# Reshaping a nanobody interface with the FZ domain of carboxypeptidase Z

The site on the FZ domain of chicken carboxypeptidase Z posed a mixed chemical problem: helices bearing nonpolar side chains lay beside a loop with both aromatic and acidic residues. A nanobody had to cover this uneven surface without crowding it or burying polar groups unpaired.

Target sequence: AQKAKCVDISLSSCTDVTYTQTMYPNFLDQKSREVIEYSSEYILISVLHNLLQGECNPDLRLLGCSVLAPQCEKDKVIKPCRHVCENLKKNCLSAFDAIDMAWPYFLDCDRFFAGEEEGCFDP

Starting nanobody sequence: QVQLQESGGGLVQPGSSLRLSCAASGFTFRDHSMHWVRQAPGKGPEWVSSIRRKDNKTNYATSVKGRFSISRDNPSKTLYLQMNSLRPEDSAVYYCARLDFIRDGGYTDASFYRGQGTQVTVSS

Modelled complex:
Amino acid sequence: AQKAKCVDISLSSCTDVTYTQTMYPNFLDQKSREVIEYSSEYILISVLHNLLQGECNPDLRLLGCSVLAPQCEKDKVIKPCRHVCENLKKNCLSAFDAIDMAWPYFLDCDRFFAGEEEGCFDP
Amino acid sequence: QVQLQESGGGLVQPGSSLRLSCAASGFTFRDHSMHWVRQAPGKGPEWVSSIRRKDNKTNYATSVKGRFSISRDNPSKTLYLQMNSLRPEDSAVYYCARLDFIRDGGYTDASFYRGQGTQVTVSS
Repeated sequence: AQKAKCVDISLSSCTDVTYTQTMYPNFLDQKSREVIEYSSEYILISVLHNLLQGECNPDLRLLGCSVLAPQCEKDKVIKPCRHVCENLKKNCLSAFDAIDMAWPYFLDCDRFFAGEEEGCFDP
Repeated sequence: QVQLQESGGGLVQPGSSLRLSCAASGFTFRDHSMHWVRQAPGKGPEWVSSIRRKDNKTNYATSVKGRFSISRDNPSKTLYLQMNSLRPEDSAVYYCARLDFIRDGGYTDASFYRGQGTQVTVSS
């Protein structure tokens, strides 16, 4: 059977990640760039700068990119590391409180992020 | 049940003005912050402007600040975007949007509600 292949990242809000390739579907089972591009998750990470008044950016946007356009290496996707999520969540809670916004479900550190023993990517 | 319908787009020359409208139904309009988002062909979504619930504080993307003005009319459940001094780079489909950023309790998902959009084309 044909294996899924890594493809170049083409989401404009995610061009500055440290890796160049991703694979569909992503960790949210979003199956194409077009689906992701028009999704509420992608729109949120694309507008976080204004919503958080510059706080936590670009780190939070890049964390979102690691879920929506995860690193692909040797035709396998790699989950981002949980400790990066947990550290950023801790540091950004006051910014989210200021706009009365809960931490986004697609950045749930337990669900979408892996421990270091599992071979995770540190974005 | 949330319905948003944009209107007022068109084909205009650079320097022209347009006023976009968005009719909202299916939710308590005055209780939600509202946004305009645009998307040009081959590009991802770009946030344009917001108006907060309660105090109507406005905010704008740097690319449109000073040229665009967001407003709302809560009794008629209508959101507006006044676009002045239009440039070719403003060409896009414009969407009005509701994002659910309500903290805890009644919060189910971070969800994006938008209409089908209205096309704005500024030809040089």

All structures and binding changes here were computed from predicted interfaces, and none was measured. Each candidate made one substitution in the incumbent, the best design so far. Residues are numbered sequentially along each chain, without an antibody numbering scheme.

## 1. N59->H

Binder N59, in CDR2, had no consistent contact with the target. According to the prediction, the N59->H variant bound about as well as the starting design. Histidine reached target L51, but that contact apparently added little, and the start remained the incumbent.

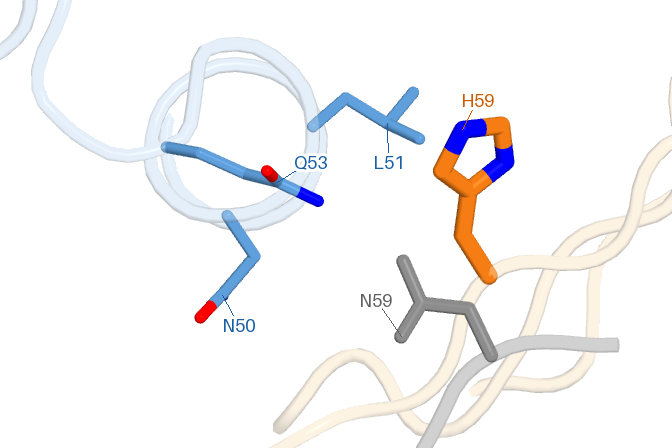
N59->H, with the old side chain in gray, the new one in orange and target N50, L51 and Q53 in blue. The close-ups each come from a single predicted structure, whose polar contacts are dashed; the description keeps to bonds found in a majority of the models.

## 2. S111->K

In CDR3, binder S111 grazed target S40. Predicted affinity following S111->K turned out essentially unchanged. Lysine also only brushed S40, and a new contact between binder D109 and target Y105 brought no evident benefit. Serine stayed.

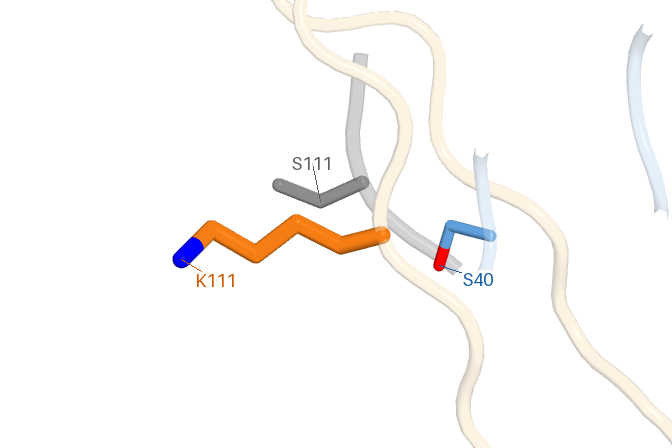
S111->K beside target S40.

## 3. D109->Y

Binder D109, also in CDR3, made only glancing contact with target Y105. For variant D109->Y, computed affinity was far higher than the incumbent's.

Tyrosine packed against Y105 and the pose shifted, bringing binder Y107 onto target W103 and Y105, and binder F101 onto target V47. A ring probably suited this aromatic patch better than a carboxylate, which is costly to remove from water. This candidate became the incumbent.

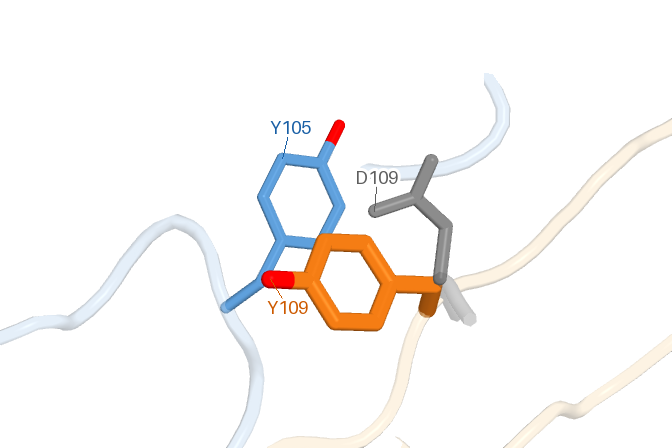
D109->Y beside target Y105.

## 4. L99->F

Binder L99, near the start of CDR3, rested against target I43. With L99->F, the binder was predicted to hold the target far less firmly.

Phenylalanine reached target L44, V47, L51 and M101, but the pose moved. Although other contacts formed, binder P45 left target E37, binder F101 left V47, and binder R103 lost its salt bridge to target D100. The ring may have needed more room than was available, and leucine was retained.

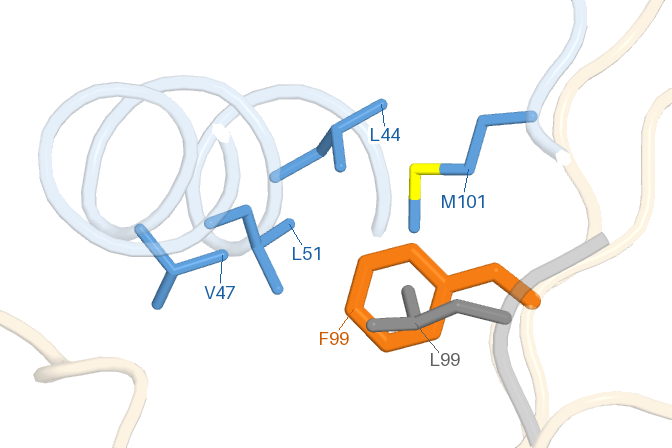
L99->F with target L44, V47, L51 and M101, the old binder overlaid on the new pose.

## 5. T108->Y

Binder T108, in CDR3, hydrogen-bonded to the backbone of target A102, while its own backbone paired with those of target W103 and Y105. Our calculations indicated that T108->Y strongly disfavored complex formation.

Those bonds disappeared in a shifted pose, and tyrosine merely skimmed Y105. Its bulk likely prevented the close approach that backbone pairing requires. The incumbent stood.

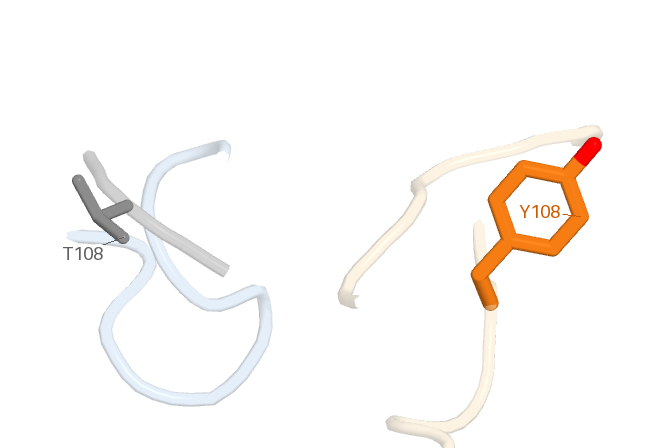
T108->Y, with the old binder superimposed on the new pose.

## 6. L99->T

This candidate placed threonine at binder position 99, where leucine lay against target I43. According to the prediction, the L99->T variant bound better than the incumbent.

Threonine met target M101 as the pose changed. In the binder framework, Q39 packed against target Y38, and both Q39 and G44 hydrogen-bonded to target E37, although binder F101 left target L44 and V47. The smaller side chain plausibly let the framework settle against the target. The substitution was carried forward alongside D109->Y.

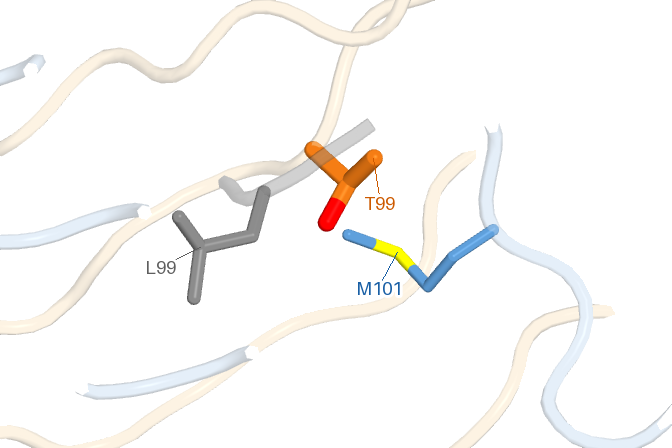
L99->T near target M101, with the old binder laid over the new pose.

## 7. R52->M

Binder R52, in CDR2, hydrogen-bonded to the backbone of target A98 and leaned on target D100. Modelled affinity following R52->M came out about the same. Methionine only brushed target I99, suggesting that the arginine's contacts contributed little overall. The substitution was not adopted.

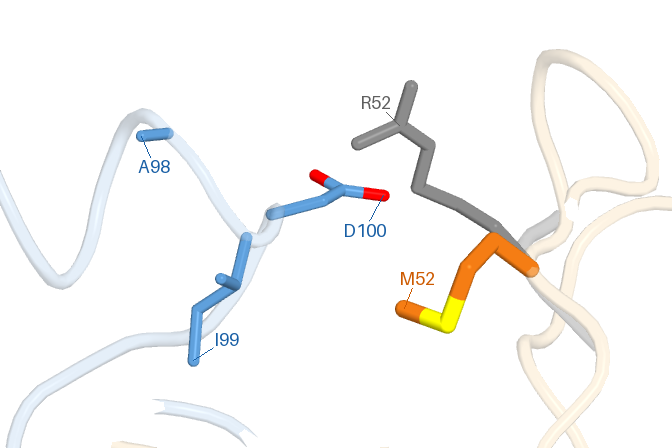
R52->M with target A98, I99 and D100.

## 8. T99->W

The incumbent's T99 touched target M101. Variant T99->W had far lower predicted affinity.

Tryptophan spread across target L44, V47, L51 and M101 and bonded to the backbone of D100, while binder G44 and R52 lost hydrogen bonds to target E37 and A98, respectively. As with phenylalanine, a large ring here seemed to gain local contacts at the expense of the wider fit. Threonine stayed.

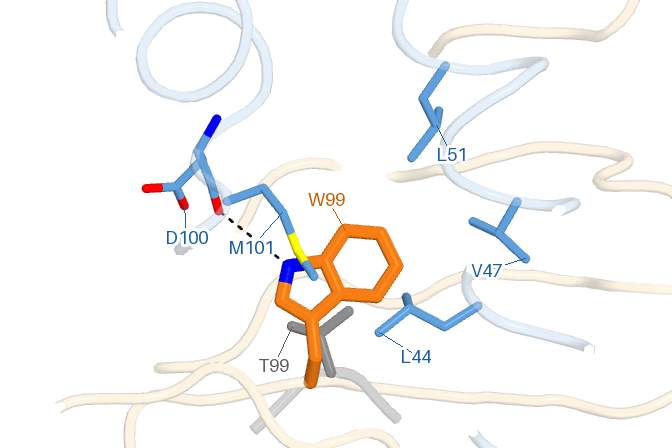
T99->W among target L44, V47, L51, D100 and M101.

## 9. R53->Y

Binder R53, in CDR2, lay against target D100 and formed a salt bridge with it. With R53->Y, the modelled binder held the target less firmly.

Tyrosine found no lasting partner. Binder R52 and K54 formed salt bridges to D100 instead, but apparently could not replace the arginine at 53, which was kept. The placement of a charge can matter as much as its presence.

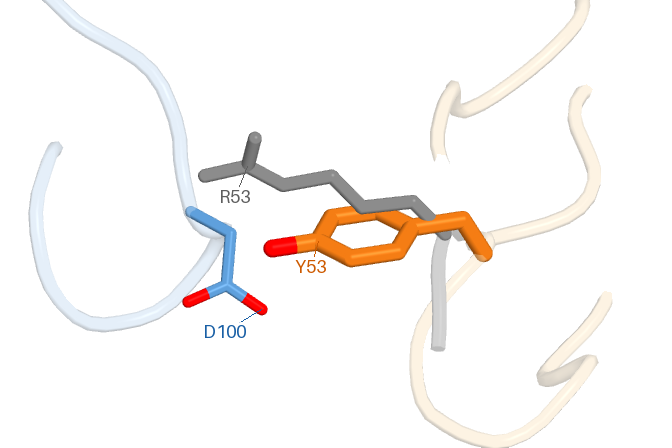
R53->Y and target D100.

## 10. F112->Y

Binder F112, late in CDR3, sat against target I43, L44 and V47. The calculations indicated that F112->Y made complex formation much less favorable.

Tyrosine retained only I43, although binder W47 gained a backbone hydrogen bond to target S46. The added hydroxyl probably fitted poorly on this nonpolar helical surface, through either its polarity or its extra length. The incumbent was unchanged.

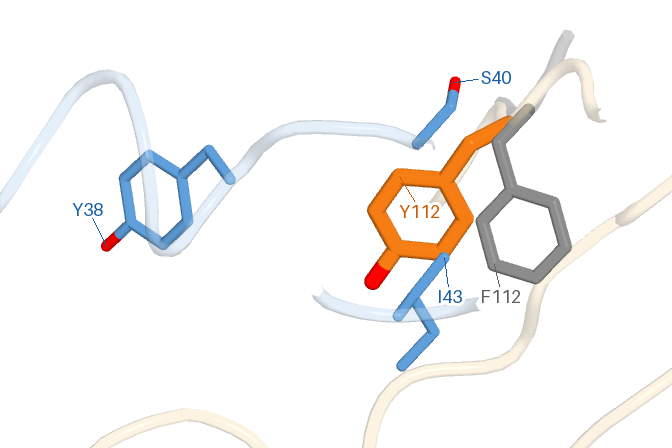
F112->Y with target Y38, S40 and I43, the old binder overlaid on the new pose.

## 11. N59->L

In the incumbent's pose, binder N59 now rested on target L51. The N59->L variant was predicted to bind much as the incumbent did. Despite being more hydrophobic, leucine scarcely reached L51. Together with the histidine result, this suggested a tolerant position, and asparagine remained.

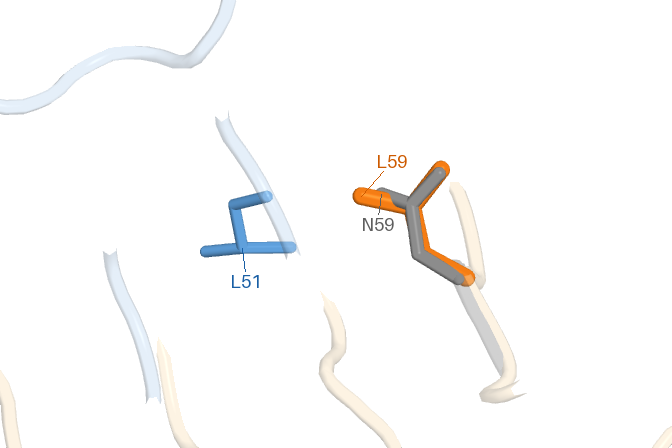
N59->L beside target L51.

## 12. S111->T

Binder S111 by now lay against target Y105. Computed affinity after S111->T turned out similar. Threonine kept that contact, and its extra methyl group appeared to find nothing useful to do, so serine was retained.

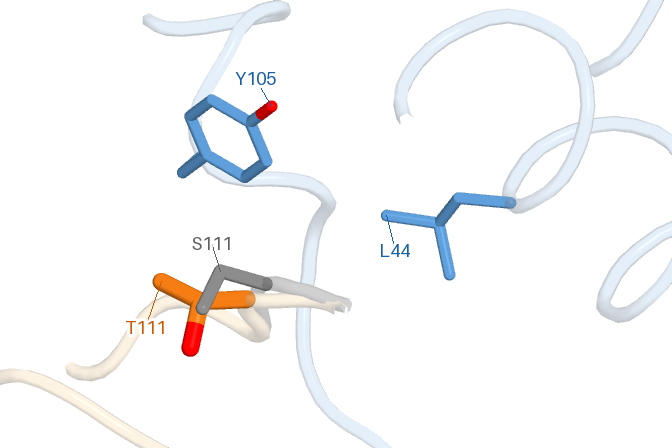
S111->T with target L44 and Y105.

## 13. S50->R

Binder S50, in CDR2, lightly touched target L51. For variant S50->R, expected affinity was comparable to the incumbent's.

Arginine packed against L51 and hydrogen-bonded to the backbone of target I99, but binder R52 lost its bond to target A98. Gains and losses may have cancelled, and the substitution was set aside.

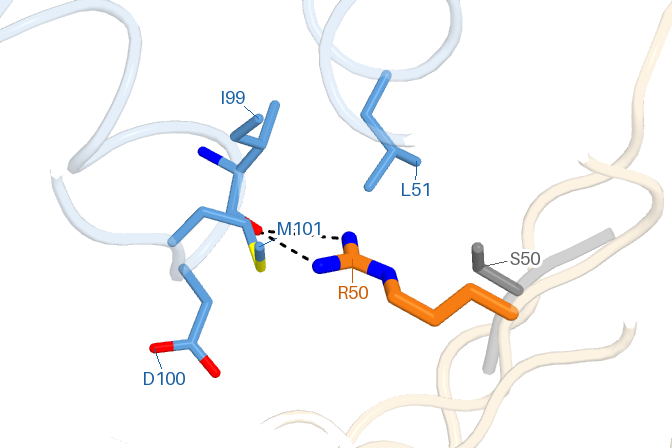
S50->R with target L51, I99, D100 and M101.

## 14. T108->V

Binder T108 now only grazed target A102 and W103. With T108->V, the binder was predicted to hold the target about as firmly.

Valine kept a faint contact with A102. Unlike tyrosine, it resembles threonine in size and shape, and the hydroxyl was probably dispensable in a pose that already lacked the earlier hydrogen bonds. The incumbent kept threonine.

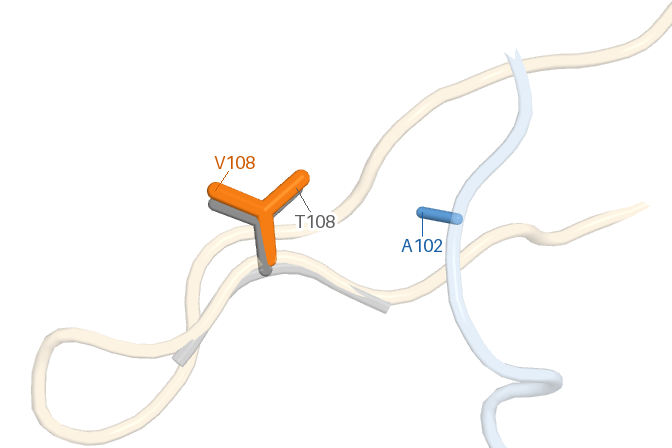
T108->V beside target A102.

## 15. Y109->F

Binder Y109 nestled against target W103, P104, Y105 and D108. Our calculations indicated that Y109->F was roughly neutral toward complex formation. Phenylalanine preserved these contacts, implying that the ring mattered more than the hydroxyl. Tyrosine stayed.

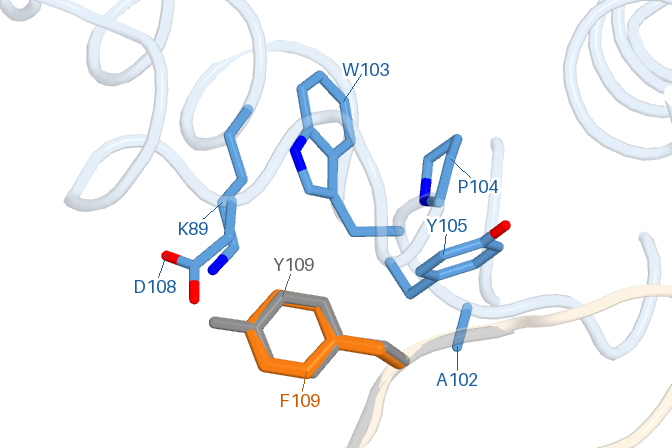
Y109->F with target K89, A102, W103, P104, Y105 and D108.

## 16. F112->L

This candidate put leucine in place of binder F112, which covered target I43, L44 and V47. According to the prediction, the F112->L variant bound better than the incumbent.

Leucine packed against target S40, I43 and L44, and its backbone hydrogen-bonded to S40, while binder H35 in CDR1 took over the contact with V47. A smaller nonpolar side chain likely fitted this helix more comfortably than either aromatic ring. The substitution was kept.

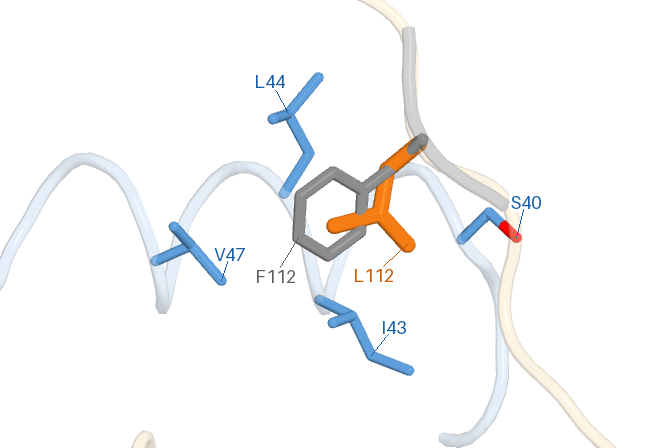
F112->L with target S40, I43, L44 and V47.

## The resulting design

The best design overall was candidate 16, carrying L99->T/D109->Y/F112->L. It was predicted to bind far better than the start, and its interface was modelled with confidence.

Final nanobody sequence: QVQLQESGGGLVQPGSSLRLSCAASGFTFRDHSMHWVRQAPGKGPEWVSSIRRKDNKTNYATSVKGRFSISRDNPSKTLYLQMNSLRPEDSAVYYCARTDFIRDGGYTYASLYRGQGTQVTVSS

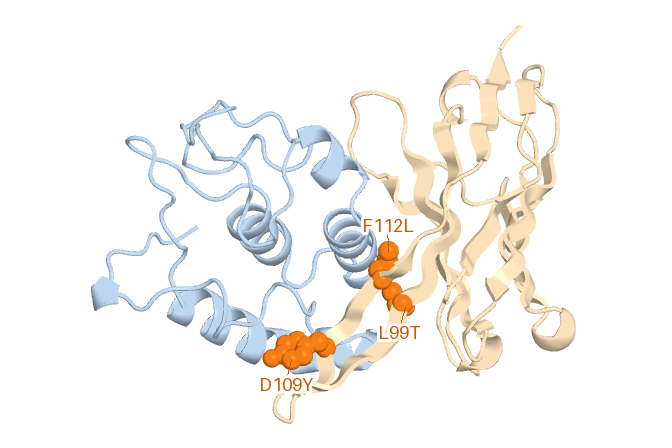
The final complex, with the target in pale blue, the binder in pale orange and side chains that differ from the start as orange spheres.

## What this target wanted from a binder

The predictions favored an aromatic ring at binder position 109, either tyrosine or phenylalanine, against the target loop around W103 and Y105. They favored compact side chains elsewhere in CDR3: threonine at 99 beside target M101, and leucine at 112 against target I43 and L44. Arginine at binder 53 was preferred to tyrosine opposite target D100. Binder framework residues Q39, P45 and W47 also lined the target's helical surface, although no substitution tested them.

The substitutions tried at binder 50, 52, 59 and 111 made little computed difference, as did valine at 108. The predictions argued strongly against large aromatics at binder 99 and tyrosine at 108 or 112. At position 99 especially, touching more of the target was a poor guide to predicted affinity, which seemed to depend on how well the whole interface accommodated the side chain.